# Reading a binder's interface against a flavodoxin-like domain, change by change

The target is a flavodoxin-like domain-containing protein from Lactobacillaceae, possibly one domain of a longer protein. Domains of this family typically bind a flavin cofactor. Every structure and binding effect below is a product of computation, not something observed at the bench.

Target sequence: MQIYINYVSIDGHNLELAEFLQAQFDKTNSVSLGSCSPQTLTKLKPGNLLILVPATYGSGEIAAPGLTMYQALSKWQGQDVYFWVLGIGDQGYGDDFCQAVLTFDQALAQTGARRLQSPLLLDYELDQANEELVCQQLNHLKEVLANE

The starting design is a 94-residue minibinder.

Starting design: LREELEEALDEIVGEAEDVDEAKRGYDRKLNDKFKETVKKTGYIGFVLDQFMQLIAAGNAAESKEELVENMTRAFEENEENFEIIDEMAEERSQ

Two binder helices and the loop after them do most of the work. On helix 2, R24 lies against the target's Y7 and L33 and hydrogen-bonds to the L33 backbone. D27 hydrogen-bonds to Y7, and R28 forms a salt bridge with E19 while resting on L15. N31 hydrogen-bonds into the target loop S9–G12, with F34 and K35 nearby at I10 and D11.

Helix 3 is greasier: L48, M52, I55 and A56 cover I10, Y57, A63 and P65. Near its end N59 hydrogen-bonds to S35 and the P65 backbone, and in the following loop E62 hydrogen-bonds to Q39.

Each step below is compared with the reference, meaning the best design so far.

## N31H/A56I

Problem: Binder N31 hydrogen-bonds to S9 and to the backbone of S9, I10 and G12, while A56 sits against P65. What is the net effect on predicted binding when the reference becomes the N31H/A56I variant?

Solution: A large net loss in predicted binding, so the reference stays. The model finds no reliable placement for either new side chain. Both are bulkier than the ones they replace, which may be hard to fit in a close contact, but the step cannot say which change matters more.

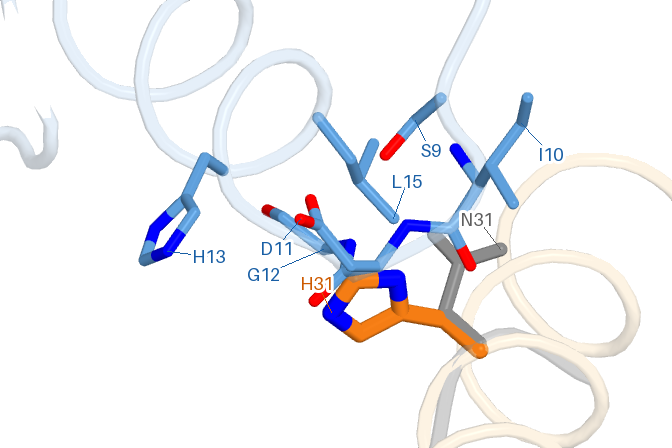
N31H beside target residues S9, I10, D11, G12, H13 and L15, modelled onto the earlier design's pose, with the old side chain gray, the new one orange and the target blue. Each close-up shows one of several predicted models, with close polar atoms joined by dashes; some don't hold up in repeat predictions, and the text doesn't count them.

## D20T

Problem: D20, early in helix 2, has no steady contact with the target. Briefly: D20T and predicted binding?

Solution: No real effect is predicted, and the reference stays. T20 makes only a fleeting contact with L33. A position this far out on the rim probably has little influence either way.

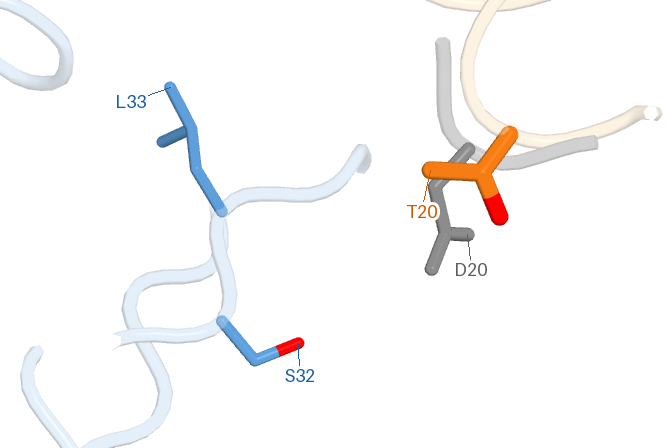
D20T near target residues S32 and L33.

## R24V

Problem: R24 lies against Y7 and L33 and hydrogen-bonds to the L33 backbone. In the computational model, does R24V tighten or loosen the complex?

Solution: It is predicted to tighten the complex, and V24 is carried forward into the new reference. The contacts do not make this obvious: V24 touches Y7, L15, L33 and G34 only lightly, the arginine's hydrogen bond is gone, and N59 loses its bond to the P65 backbone. Perhaps a small nonpolar side chain simply suits the neighborhood of L33 and Y7 better than a long charged one.

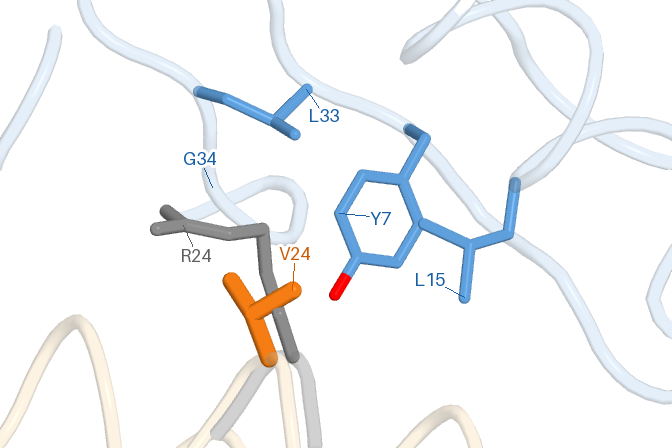
R24V with target residues Y7, L15, L33 and G34.

## F34S

Problem: F34 on helix 2 lays its ring against I10 and D11. Does F34S cost anything in predicted binding?

Solution: Yes, some predicted binding is lost, and the reference keeps F34. S34 hydrogen-bonds to the I10 backbone, and N31 gains a bond to the D11 backbone, but K35 loses its contact with D11. The likely reason is that serine is too small and polar to replace the phenylalanine's nonpolar surface over I10.

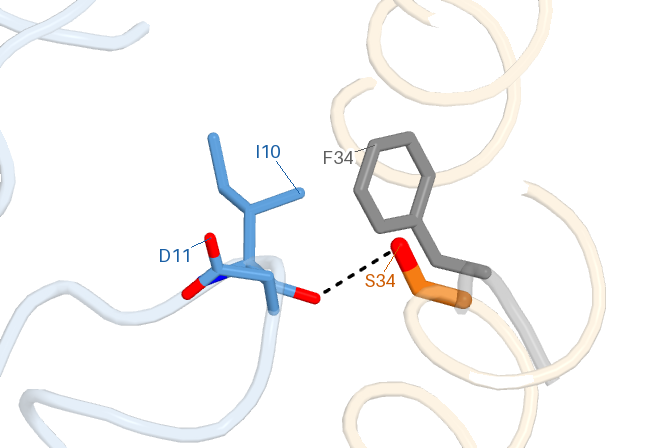
F34S with target residues I10 and D11.

## V24A/K35D

Problem: V24 has light contacts with Y7, L15, L33 and G34, and K35 rests against acidic D11. Would V24A/K35D disrupt predicted binding?

Solution: Yes, the model expects severe disruption, and the reference stays. Neither new residue has a dependable position at the interface. K35D sets one negative charge near another, so repulsion from D11 is a plausible cause, though V24A also trims nonpolar surface and the two are not tested apart.

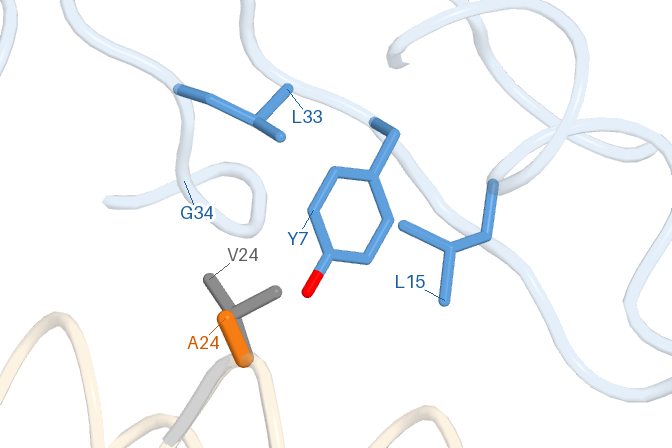
V24A with target residues Y7, L15, L33 and G34, modelled onto the earlier design's pose.

## N31P/N59S

Problem: N31 hydrogen-bonds along the S9–G12 loop, and N59 hydrogen-bonds to S35. What does N31P/N59S do, on balance, to predicted binding?

Solution: It brings a large net loss, and the reference is unchanged. P31 touches only D11 and G12, S59 has just faint contacts around S35 to S37, Q39 and P65, and K35 lets go of D11. Proline's side chain cannot hydrogen-bond, which probably hurts at this polar loop, but the share due to N59S is unknown.

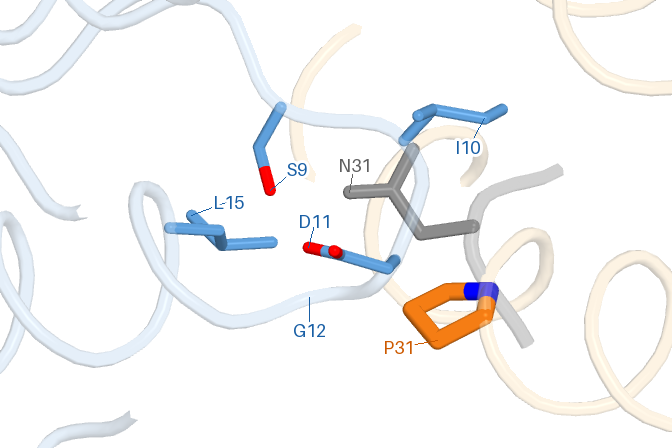
N31P with target residues S9, I10, D11, G12 and L15.

## D27W/N59Q

Problem: D27 hydrogen-bonds to Y7 and rests against it, while N59 hydrogen-bonds to S35. Briefly: D27W/N59Q and predicted binding?

Solution: The pair is predicted to impair it badly, so the reference holds. The model cannot place either new side chain with any certainty. Tryptophan is far larger than aspartate and carries no charge, so it may not fit the space beside Y7, but N59Q could share the blame.

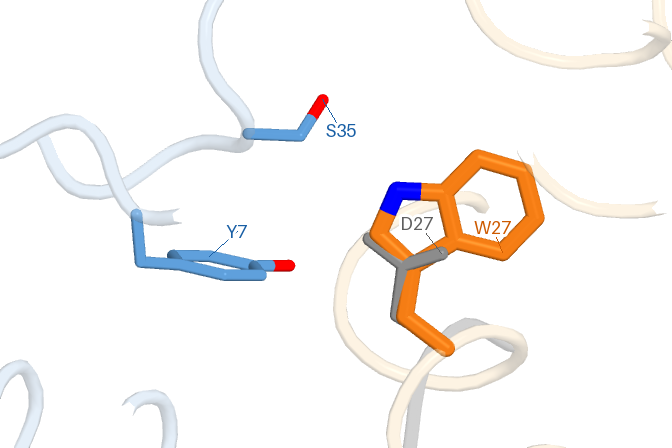
D27W with target residues Y7 and S35, modelled onto the earlier design's pose.

## N31I/L48V

Problem: N31 makes its hydrogen bonds to the S9–G12 loop, and L48 on helix 3 covers I10 and Y57. Does N31I/L48V tighten or loosen the modelled complex?

Solution: It loosens the complex, according to the prediction, and the reference stays. I31 still covers S9 to G12 and reaches L15, but without any hydrogen bond. V48 shifts to the target's Y93, F51 moves onto I10, and R28 and M52 lose their contacts with L15 and I10. Isoleucine's inability to hydrogen-bond to the loop is a likely factor, with L48V a possible second.

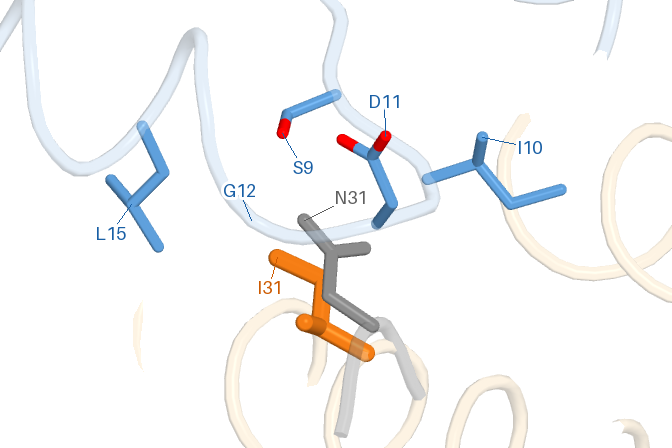
N31I with target residues S9, I10, D11, G12 and L15.

## F51A

Problem: F51 on helix 3 only grazes I10. Does F51A cost us anything in predicted binding?

Solution: Yes, a great deal, and F51 remains in the reference. The model has no trustworthy position for A51. So slight a contact cannot explain so large a loss; the ring may matter more for packing within the binder than for touching the target.

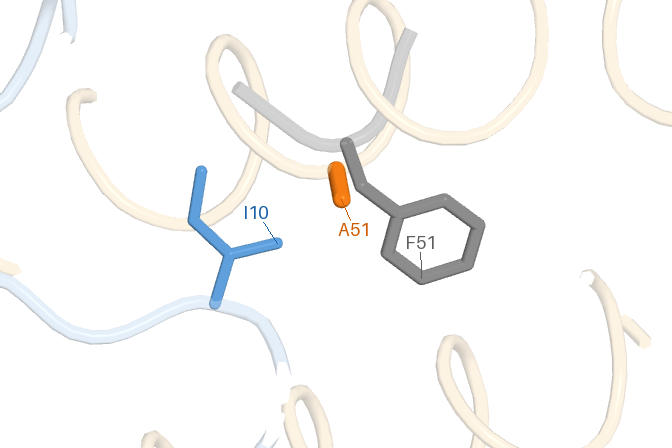
F51A with target residue I10.

## N31D/K35F

Problem: N31 hydrogen-bonds to the S9–G12 loop, and K35 rests against D11. Would N31D/K35F disrupt predicted binding?

Solution: Yes, heavily, and the reference is kept. Neither replacement settles into a clear place in the model. Together the changes add a negative charge and remove a positive one near acidic D11, which is a plausible cause, although their effects cannot be separated.

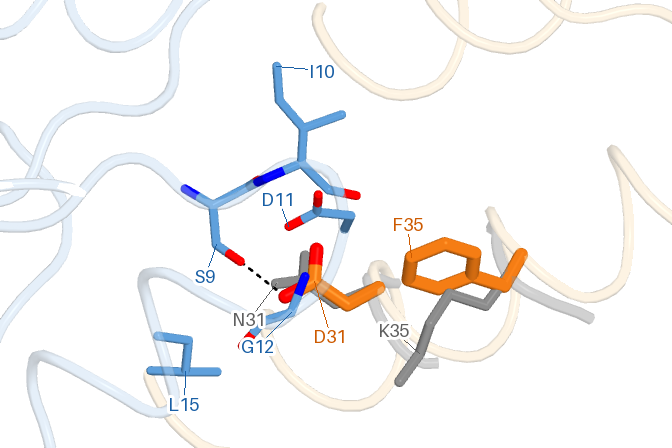
N31D/K35F with target residues S9, I10, D11, G12 and L15.

## M52Q/I55H

Problem: M52 covers I10, A63 and P65, and I55 covers I10 and P65. What is the net effect on predicted binding of M52Q/I55H?

Solution: A net gain is predicted, and both changes are carried forward. Q52 still rests on I10 and A63 and adds a hydrogen bond to the A64 backbone, while H55 keeps I55's contacts. N59 gains hydrogen bonds to the backbone of C36 and P65, though N31 gives up its contacts with S9 and its bond to the G12 backbone. The new bond from Q52 may help, but the gain belongs to the pair.

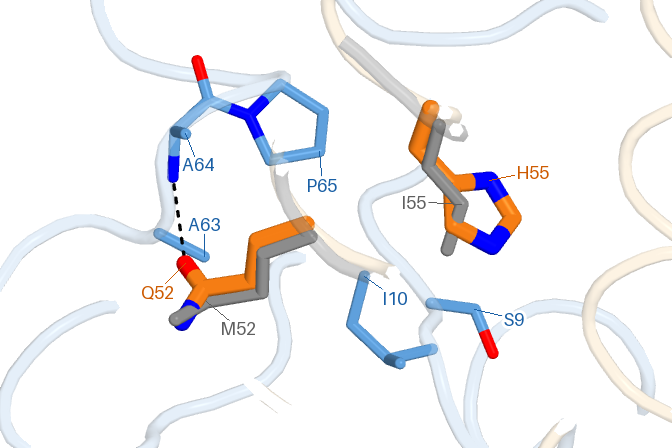
M52Q/I55H with target residues S9, I10, A63, A64 and P65.

## L48M

Problem: L48 covers I10 and Y57. Briefly: L48M and predicted binding?

Solution: Essentially no effect is predicted, and the reference keeps L48. M48 touches the same two residues. Leucine and methionine are both nonpolar and similar in size, so the swap probably leaves this patch much as it was.

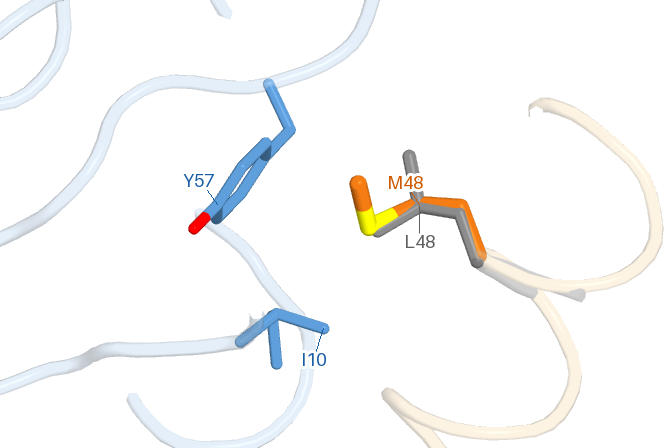
L48M with target residues I10 and Y57.

## F51Y/Q52R

Problem: F51 grazes I10, while Q52 rests on I10 and A63 and hydrogen-bonds to the A64 backbone. Does F51Y/Q52R tighten or loosen the modelled complex?

Solution: It is predicted to loosen the complex greatly, so the reference stands. Y51 still grazes I10, but R52 sits against Y57 and A63 and loses the bond to A64. N31 regains a hydrogen bond to S9, and F34 and I44 reach Y93, yet these do not make up the difference. The lost bond at A64 may contribute, with the share due to F51Y left open.

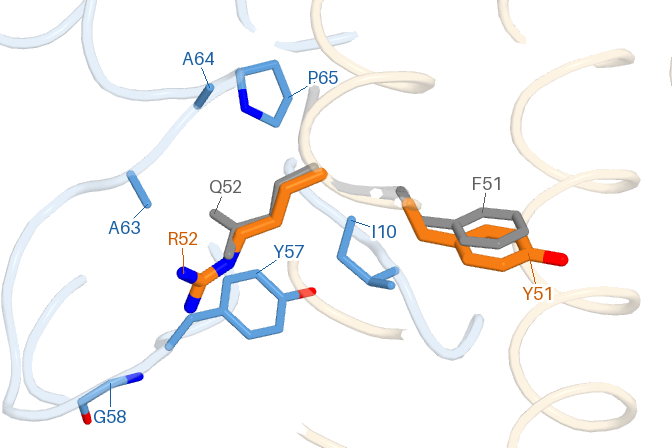
F51Y/Q52R with target residues I10, Y57, G58, A63, A64 and P65.

## F51L

Problem: F51 is again the residue in question, with its slight contact at I10. Does F51L carry a cost in predicted binding?

Solution: Yes, a large one, and F51 stays in the reference. The model gives L51 no secure position. Leucine is nonpolar too, so greasiness alone seems insufficient here; the aromatic ring may be what counts, though the target contacts do not show why.

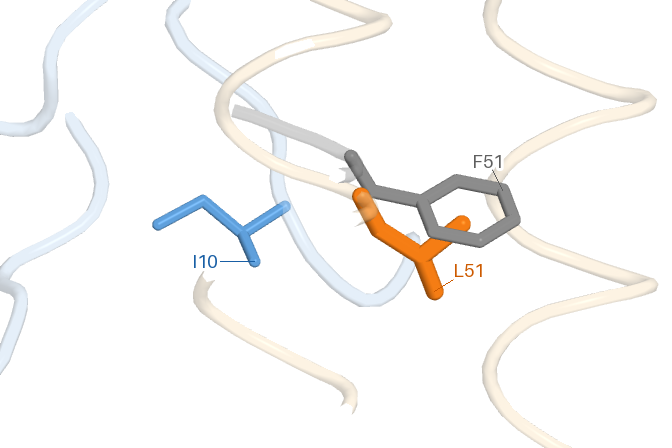
F51L with target residue I10.

## N59V

Problem: N59 hydrogen-bonds to S35 and to the backbone of C36 and P65. Would N59V disrupt predicted binding?

Solution: No, it is predicted to enhance binding, and V59 joins the reference. The side chain's three hydrogen bonds disappear, while V59 rests on S37 and P65 and the backbone of neighboring A60 hydrogen-bonds to Q39. A nonpolar side chain probably suits P65 well enough to outweigh the lost bonds.

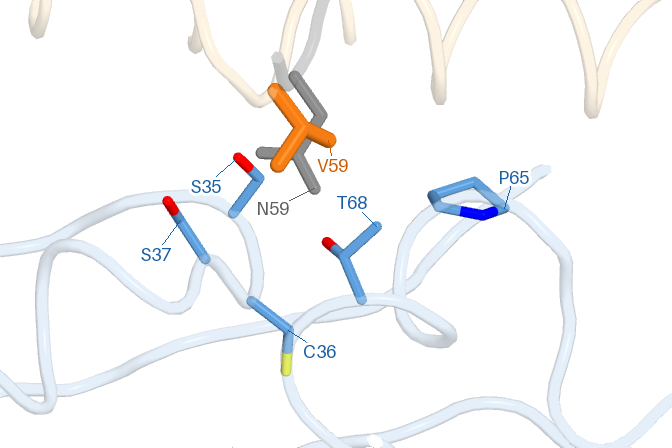
N59V with target residues S35, C36, S37, P65 and T68.

## R28K/K35V

Problem: R28 forms a salt bridge with E19 and rests on L15, while K35 now touches D11 only lightly. What is the net effect on predicted binding of R28K/K35V?

Solution: A large net loss is predicted, and the reference stays. Neither new side chain finds a firm position in the model. K28 keeps the positive charge, so charge at that position cannot be the whole story; K35V removes one near D11, but the pair does not reveal which change does the harm.

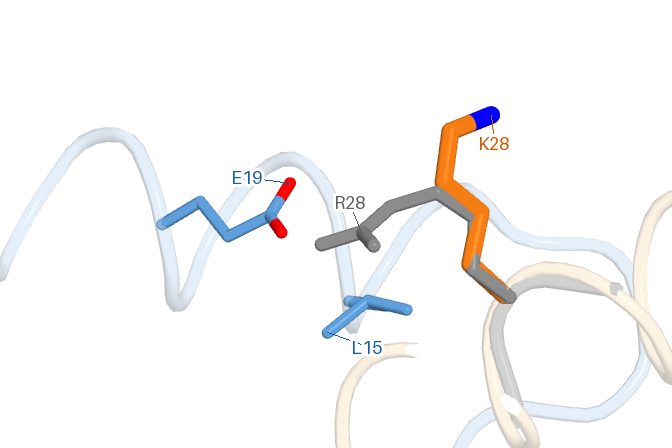
R28K with target residues L15 and E19, modelled onto the earlier design's pose.

## The final design

The best design overall carries R24V/M52Q/I55H/N59V and is predicted to bind far better than the start.

Final design: LREELEEALDEIVGEAEDVDEAKVGYDRKLNDKFKETVKKTGYIGFVLDQFQQLHAAGVAAESKEELVENMTRAFEENEENFEIIDEMAEERSQ

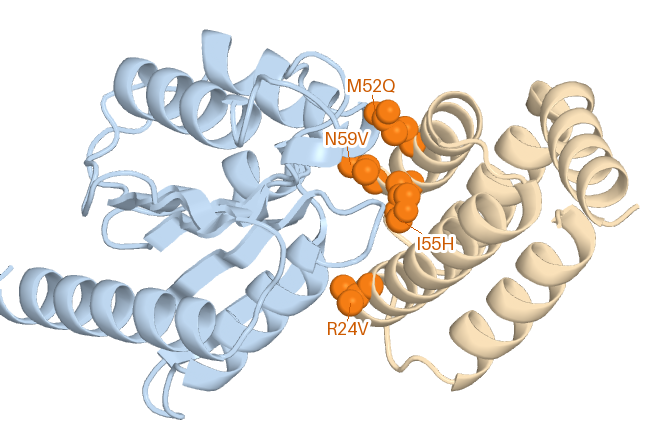
The whole final complex, with the target pale blue, the binder pale orange and the side chains that differ from the start shown as orange spheres.

## What this target wants from a binder

The predictions favor a helix 2 that matches the target's mix of charge and polarity. Keep D27 for Y7 and R28 for E19 and L15. Keep asparagine at 31 for the S9–G12 loop: histidine, proline, isoleucine and aspartate all fare worse, though always alongside another change. F34 should stay large and aromatic over I10. Lysine at 35 looks sensible near acidic D11, with the same caution about paired changes. At 24, valine is favored over arginine.

On helix 3, the predictions favor a nonpolar residue at 48, where leucine and methionine serve equally, and valine at 59 against P65. Glutamine at 52 and histidine at 55 are favored as a pair, so their separate worth is unknown. F51 should be left alone: alanine and leucine each bring a large predicted loss, even though its contact with the target is slight.

What to avoid is extra negative charge near D11, side chains that cannot hydrogen-bond at 31, and the assumption that more hydrogen bonds always help. R24V and N59V both give some up and are still predicted to improve binding.